The target is the Co2+/Mg2+ efflux protein ApaG from Larsenimonas.

Target sequence: MIDDPAAVIDVRVSPEYVAEDSDLKEGSFVFNYDVEIHNHGEQEVQLLRRYWRITQGSGQVQEVRGEGVVGEKPLIAGRGYFSYRSRAVMDCEVGVMEGSYTFSGDGGVEFEVSIPPFRLSPPNSVH

Starting nanobody, numbered sequentially along the chain: QVQLQESGGGLVQPGGSLRLSCAASGTLAIIDAAGWYRQAPGKERELVASINVDDITKYAESVEGRFTISRDNVKNTLYLQMNSLKPEDTAMYYCRDFFWDSWGQGTQVTVSS

Predicted structure:
Amino acid sequence: MIDDPAAVIDVRVSPEYVAEDSDLKEGSFVFNYDVEIHNHGEQEVQLLRRYWRITQGSGQVQEVRGEGVVGEKPLIAGRGYFSYRSRAVMDCEVGVMEGSYTFSGDGGVEFEVSIPPFRLSPPNSVH
Amino acid sequence: QVQLQESGGGLVQPGGSLRLSCAASGTLAIIDAAGWYRQAPGKERELVASINVDDITKYAESVEGRFTISRDNVKNTLYLQMNSLKPEDTAMYYCRDFFWDSWGQGTQVTVSS
């Protein structure tokens, strides 16, 4: 174990409730989330796959696995970054998302970067 | 989990038009960023058009100006309007939702005299 390639990858996620696309009567709560992925290392990496675990306040858990993000497998240059926006739809007004990205780095070696849990809730949500 | 079903393919003469539809269904079925792909016999599946959550579109160079991707969030349906069709457009066409990484079963488009 010479270096941990995941240690130089910084993932930042900013969720936002989308009231105008949500339907409280039908139980549909829409959130956009903006992701920024910063490569603080010197070697180029490629994002290959993603994993999300979505835990809703109702107790339901959904897991999502897929190739790339938003139809892309971006190459992120050393000292560079990549950002994208996607959405999640929930059946409850409160939930938590967490997950990981799988990257390919130097020599084609794959590694995972964890995304710590973050809360999804409308503004002024009460318990 | 979203399930996708394509329709609207068929046999058309060169210069003709077709409109493909991709209907989404299932629990919490809402189309995120999505795209249309095609696969001709003996070739790799290729991205033809994509649309993101902000309705910004991208097209393969071979179809730009002739094809238009669009989305109807009320019907949860993705469309591909194909104009000025050429024999080279003959392929199986697939839709893909990028969040769920879900694919439809495909609809055949054949451009032939």

All structures and outcomes here are computed, not measured, with each effect judged by comparing predicted interfaces.

Q: What does F to Y at position 98, in the binder's CDR3, do?

A: Predicted binding is about the same, so the starting design remains the parent. Either ring rests on target loop residues V70 and G71, while the backbone hydrogen-bonds to target R50. The added hydroxyl finds no partner.

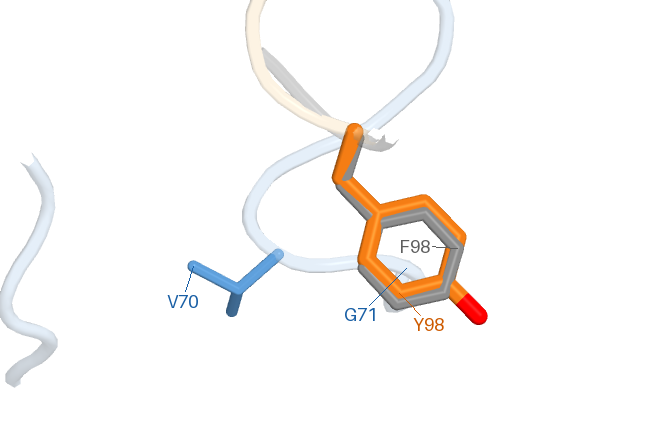
F to Y at position 98, with the old side chain gray, the new one orange, and target V70 and G71 blue. These views use one predicted model apiece and draw its polar contacts as dashes; the text goes by what most predictions agree on, which may be fewer bonds.

Q: How does the binder fare with N to T at position 52, in CDR2, and W to Y at position 100, in CDR3?

A: This variant is a better predicted binder and becomes the parent. Position 52 has no steady target contact before or after. Binder Y100 lies against target strand residue V64, as the tryptophan does, and neighbouring F99 gains contact with target A88. A smaller ring may let CDR3 settle more closely, but neither replacement is tested alone.

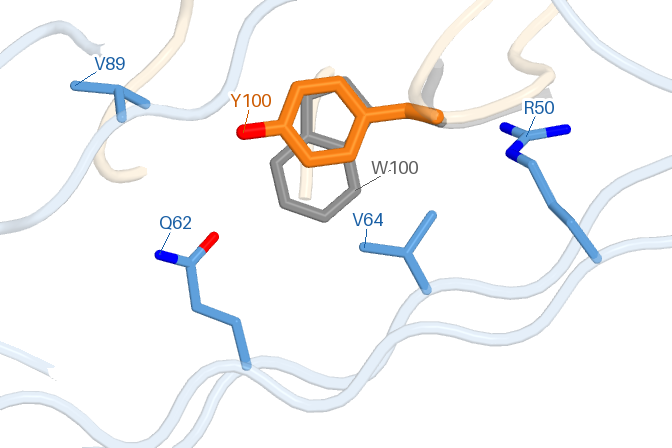
W to Y at position 100, with target R50, Q62, V64 and V89.

Q: On this new parent, what comes of F to Y at position 98?

A: The prediction hardly moves, and the parent stays. Tyrosine reproduces the contacts of phenylalanine with target R50, V70 and G71, suggesting that the shared ring is what counts.

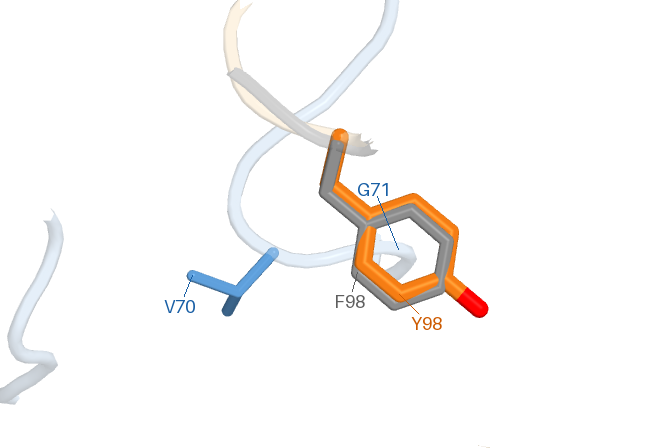
F to Y at position 98, beside target V70 and G71.

Q: What about F to W at position 99 with D to Y at position 101, both in CDR3?

A: The pair brings a large predicted loss and is dropped. In the parent, F99 sits among target Y33, V64 and A88, while D101 touches target G66 and hydrogen-bonds to the backbone of E67. The variant cannot be placed reliably on the target, so crowding by the larger rings is only a guess.

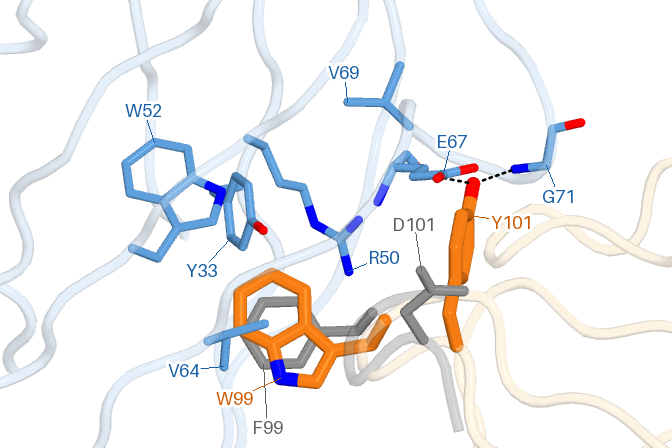
F to W at position 99 and D to Y at position 101, with target Y33, R50, V64 and E67.

Q: And F to Y at position 98 with F to W at position 99?

A: This is a poorer predicted binder, and the parent is kept. Binder Y98 holds the usual contacts, while W99 adds target W52, I54 and M97 to those of F99. Since tyrosine at 98 is neutral alone on this parent, tryptophan is the likely cause. It touches more of the hydrophobic patch but may be too bulky to fit comfortably.

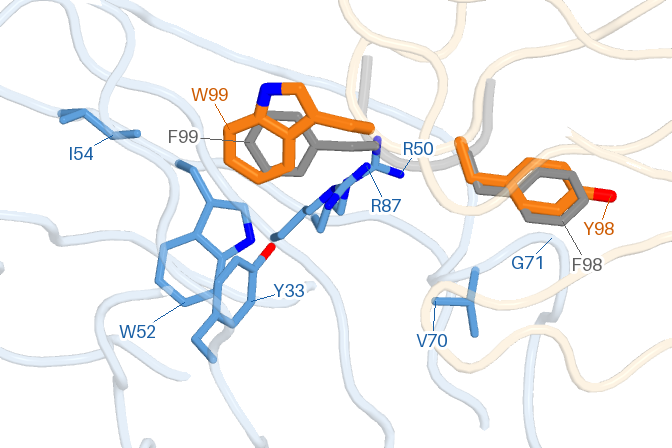
F to Y at position 98 and F to W at position 99, with target Y33, W52, I54, V70 and G71.

Q: What is the effect of A to I at position 33, in CDR1?

A: It is expected to hurt badly and is not kept. The binder's A33 rests against target V70, and with isoleucine no dependable bound arrangement emerges. A space that suits a methyl group probably has no room for a branched side chain.

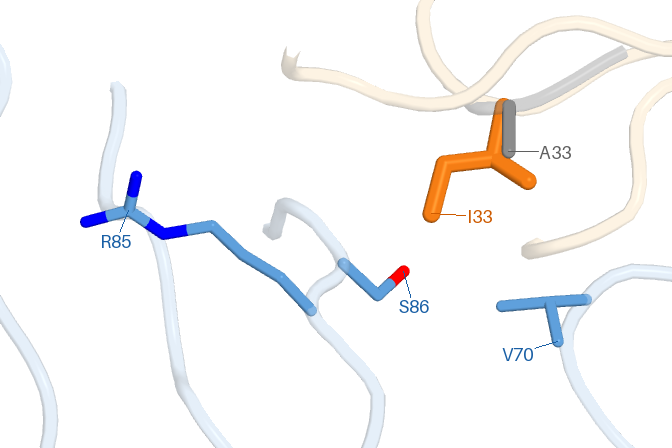
A to I at position 33, near target V70, R85 and S86.

Q: What follows from I to T at position 30, in CDR1, with F to L at position 98?

A: A large predicted loss follows, leaving the parent in place. The parent's I30 contacts target R87 and V89, and its F98 covers target V70 and G71. The variant's position on the target is too uncertain to read. One site becomes more polar and the other loses a flat ring, and either could be responsible.

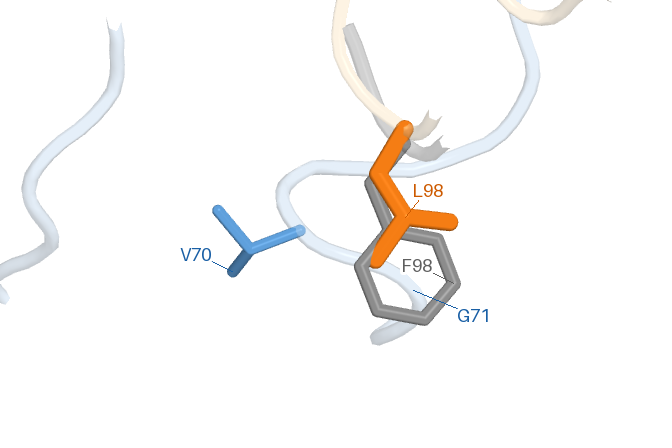
F to L at position 98, beside target V70 and G71.

Q: How does Y to H at position 100 turn out?

A: The variant is a much poorer predicted binder and is set aside. Where binder Y100 lies against target V64, histidine only grazes R50, V64 and R65, and binder F99 loses target A88. The smaller, more polar ring seems a poor cover for valine.

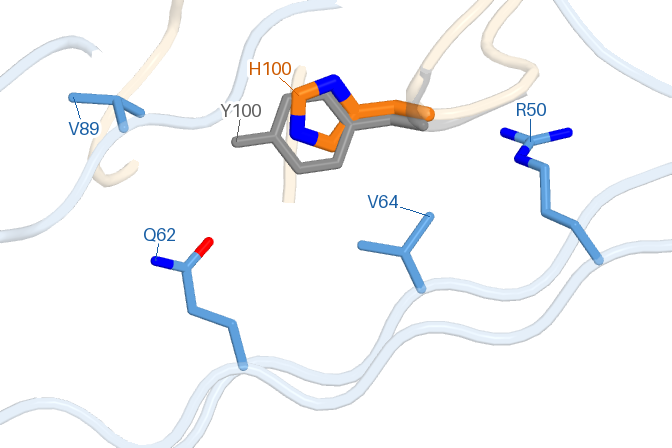
Y to H at position 100, with target R50, Q62, V64 and V89.

Q: What happens with A to R at position 29 and A to M at position 34, both in CDR1?

A: They give a predicted gain, and this variant becomes the parent. Neither alanine has a steady target contact, nor does M34. Binder R29, however, lies along target Q56 and Q62, hydrogen-bonds to Q60, forms a salt bridge with D91 and pairs backbone to backbone with V89. The binder shifts, so that its L28 gives up packing with target V89, M90 and D91 while its I30 gains I54, A88 and M97. Arginine suits these polar and acidic neighbours, but the gain could also come from the repositioned loop or from M34.

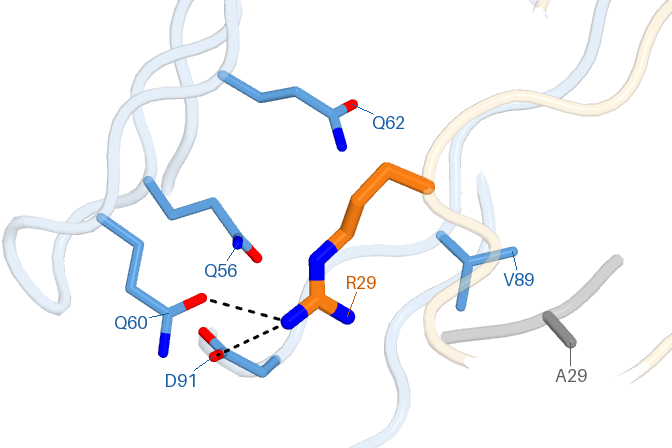
A to R at position 29, with the old binder laid onto the new pose, near target Q56, Q60, Q62, V89 and D91.

Q: With the binder shifted, what does F to Y at position 98 do?

A: It is neutral in the prediction, and the parent stands. Binder Y98 keeps target R50 and G71 and adds V70, while binder R29 slips off target Q62. The site appears to accept either ring.

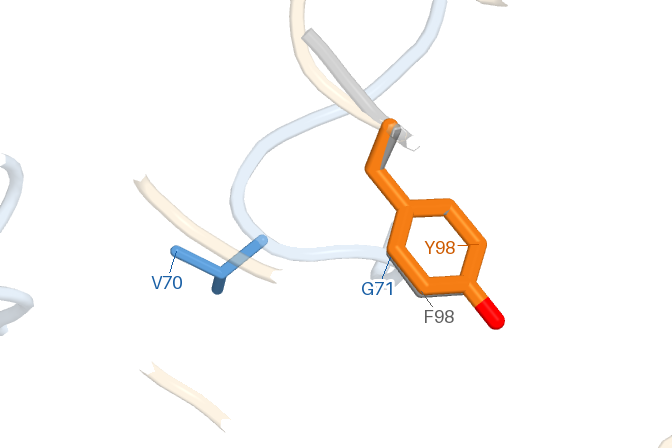
F to Y at position 98, next to target V70 and G71.

Q: What about Y to L at position 100?

A: This replacement is expected to hurt, so tyrosine stays. Leucine still covers target V64 but cannot make tyrosine's hydrogen bond to Q62. Binder R29 also loses its contact with target Q62 and its salt bridge with D91. Keeping the hydrophobic contact may explain why leucine costs less than histidine.

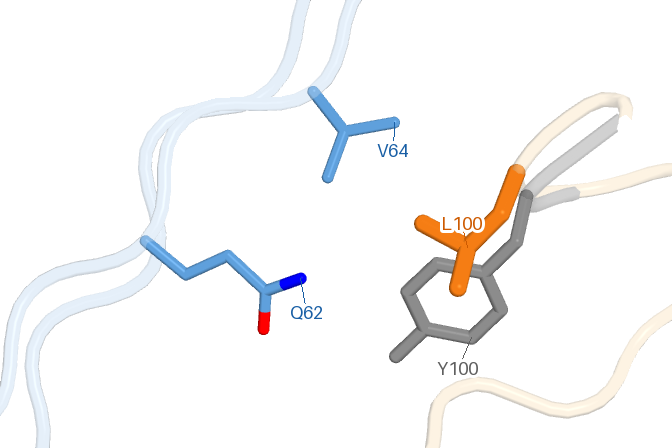
Y to L at position 100, with target Q62 and V64.

Q: How do I to L at position 31 and D to S at position 32 affect the design?

A: Predicted binding falls sharply, and neither is carried forward. The parent's I31 lies against target strand residue R87 and pairs with its backbone, while its D32 contacts target V70 and S86. In the variant, L31 and S32 merely brush that strand, the binder shifts, and its I30 loses target I54 and M97. A salt bridge gained between binder D54 and target R85 does not compensate. One or both original residues probably hold CDR1 in register.

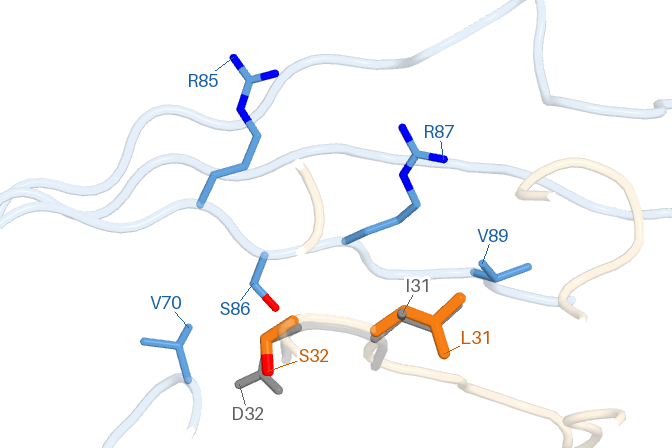
I to L at position 31 and D to S at position 32, with target V70, S86, R87 and V89.

Q: What results from R to T at position 29 with I to Y at position 31?

A: There is no clear predicted change, so the parent is retained. Binder T29 lacks arginine's contacts with target Q56, Q60, Q62 and D91, and binder Y100 loses its hydrogen bond to Q62. Yet the backbone pairings with target V89 and R87 survive, and binder Y31 leans on V89. Backbone pairing may matter more than the salt bridge, or the new ring may offset what is lost.

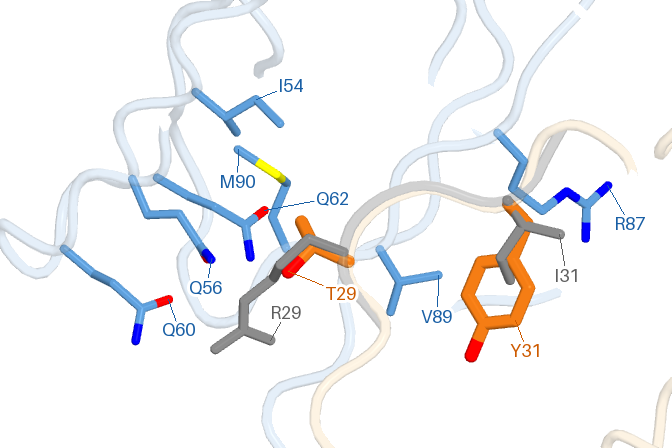
R to T at position 29 and I to Y at position 31, with target Q56, Q60, Q62, R87 and V89.

Q: What does L to I at position 28, in CDR1, do?

A: It is expected to help, and the variant becomes the parent. Both side chains only skim target V89, so the contacts do not explain the gain. Branching nearer the backbone favors extended conformations and might steady the loop.

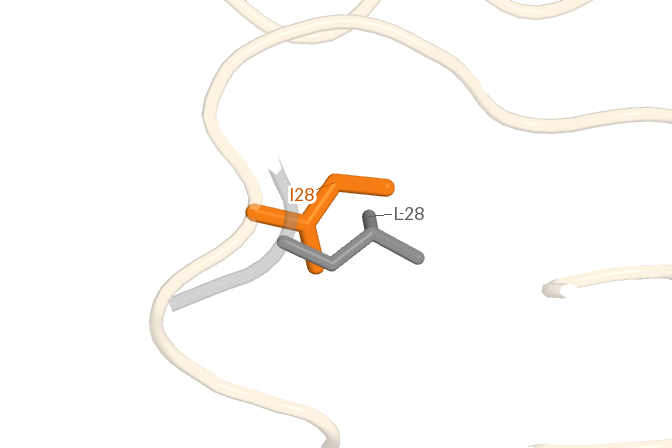
L to I at position 28, with no target residue close enough to be drawn.

Q: How does the binder respond to Y to G at position 100?

A: The predicted loss is large, and the parent stays. Glycine gives up the packing against target Q62 and V64 and the hydrogen bond to Q62, leaving a faint touch on R65. The binder shifts, and its R29 loses target Q62 and D91, although its T27 and I28 find new contacts. A sizeable side chain at 100 appears to brace the wider interface.

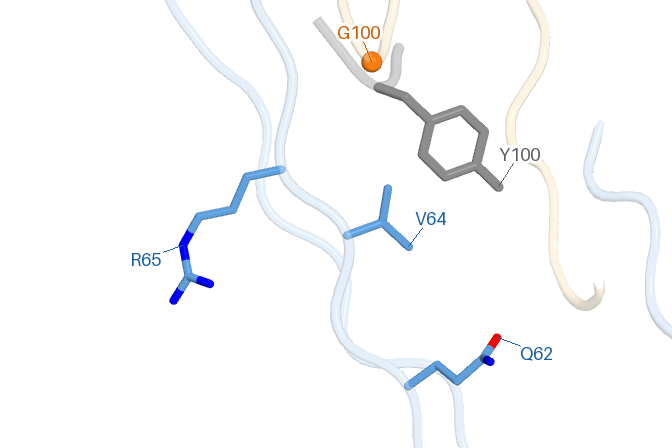
Y to G at position 100, with target Q62, V64 and R65.

Q: What comes of I to M at position 31 with F to I at position 99?

A: The result is a poorer predicted binder, which is not kept. Binder M31 preserves the backbone pairing with target R87 but leaves V89. Binder I99 touches target R50 and V64 without reaching W52 or I54, and positions 98 and 99 both lose their backbone hydrogen bonds to R50. The missing ring is a plausible cause, though methionine may contribute.

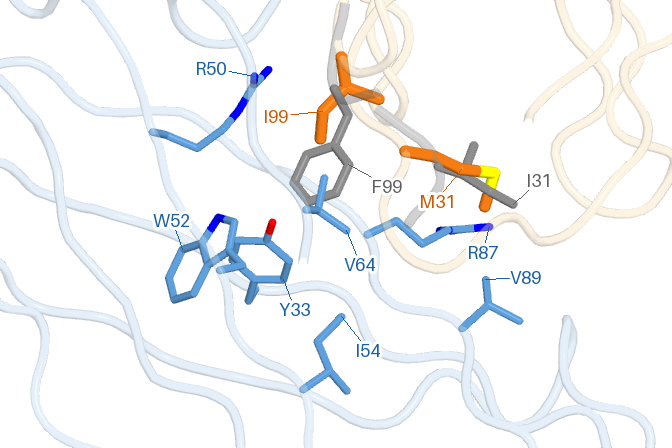
I to M at position 31 and F to I at position 99, with target R50, W52, I54, V64, R87 and V89.

Q: And R to A at position 29 with I to L at position 30?

A: Together they are expected to hurt greatly, so the parent holds. Binder A29 keeps only the backbone pairing with target V89, losing Q60, Q62 and D91. Binder L30 meets target Y33, I54, A88 and M97, as isoleucine does, plus W52. Elsewhere, binder T27 and Y100 lose contacts with target Q62. Because an earlier variant gives up arginine at no clear cost, leucine's shape or alanine's effect on the loop may matter as well.

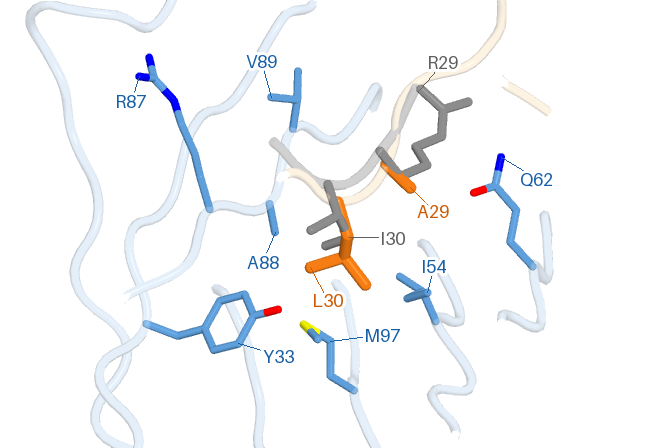
R to A at position 29 and I to L at position 30, with target Y33, I54, Q62, A88, V89 and M97.

Q: What is the effect of F to L at position 99 with Y to F at position 100?

A: A steep predicted loss rules this variant out. Binder L99 touches target R50 and V64 but loses W52, I54 and its backbone hydrogen bond to R50. Binder F100 stays on target V64 but has no hydroxyl to offer Q62. New polar contacts from binder D32 to target R50 and V70 do not make up the difference, and either replacement may contribute to the loss.

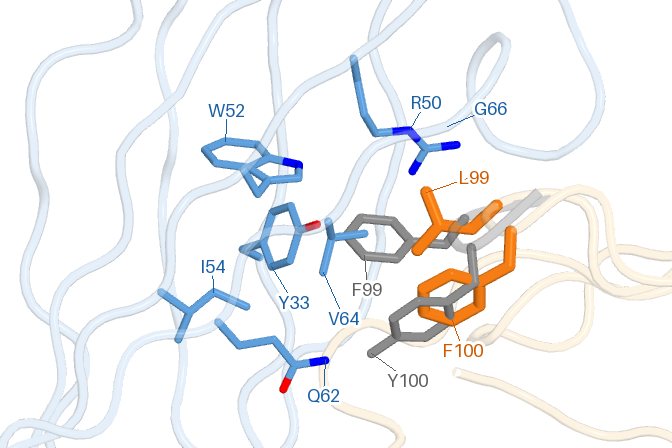
F to L at position 99 and Y to F at position 100, with target R50, W52, I54, Q62 and V64.

Q: What happens with V to T at position 53, in CDR2, and Y to H at position 100?

A: This is a far poorer predicted binder, and the parent is unchanged. Binder T53 trades valine's packing along target R85, S86 and R87 for a hydrogen bond to the R85 backbone. Binder H100 loses target Q62 and scarcely reaches V64, while binder F98 loses target R50 and V70. Histidine alone is very costly on an earlier parent, so threonine's own effect is unknown.

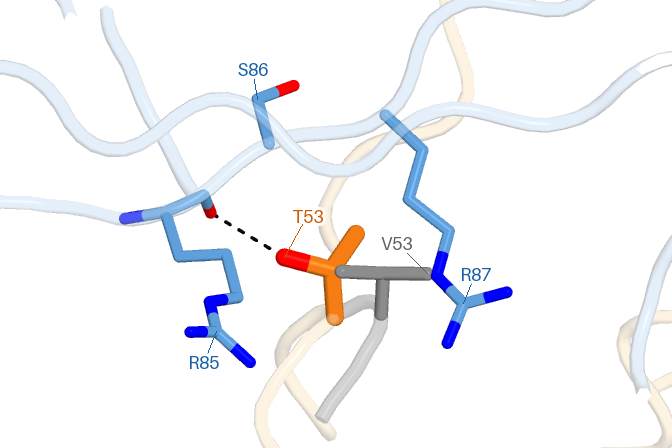
V to T at position 53, with target R85, S86 and R87.

The best design overall carries L to I at position 28, A to R at position 29, A to M at position 34, N to T at position 52 and W to Y at position 100. It is a far better predicted binder than the start, with a confidently modelled interface.

Final sequence: QVQLQESGGGLVQPGGSLRLSCAASGTIRIIDAMGWYRQAPGKERELVASITVDDITKYAESVEGRFTISRDNVKNTLYLQMNSLKPEDTAMYYCRDFFYDSWGQGTQVTVSS

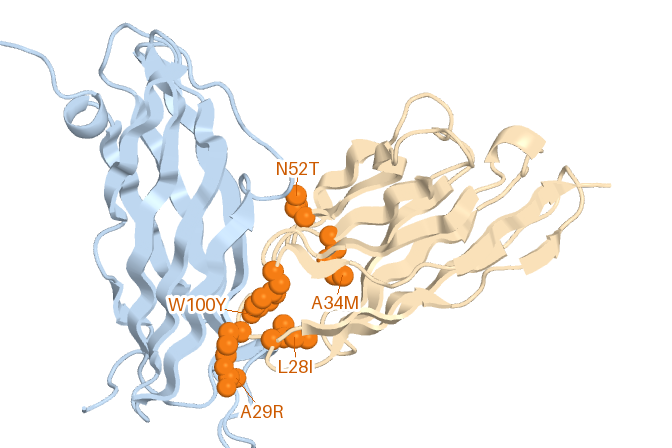
The final complex, with the target pale blue, the binder pale orange and side chains that differ from the start as orange spheres.

Against this target, the predictions favor a CDR1 whose backbone at positions 29 and 31 pairs with target V89 and R87. Between them, binder I30 fills the hydrophobic patch of target Y33, I54, A88 and M97. Arginine at 29 suits target Q60, Q62 and D91, although threonine serves about as well alongside tyrosine at 31. Isoleucine is preferred to leucine at 28, and binder D32 and a small A33 fit against target V70. In CDR2, V53 lies along target R85 to R87, and K58 forms a salt bridge with target E72.

In CDR3, the predictions favor aromatic rings: phenylalanine or tyrosine at 98 over target V70 and G71, phenylalanine at 99 against target W52, I54 and V64, and tyrosine at 100 to cover target V64 and hydrogen-bond to Q62. The backbone at 98 and 99 should stay within bonding reach of target R50.

The predictions disfavor isoleucine at binder position 33, histidine, glycine or leucine at 100, and probably tryptophan at 99. Aliphatic residues at 98 or 99, threonine or leucine at 30, leucine at 31, serine at 32 and tyrosine at 101 also call for caution, though each appears only in paired replacements.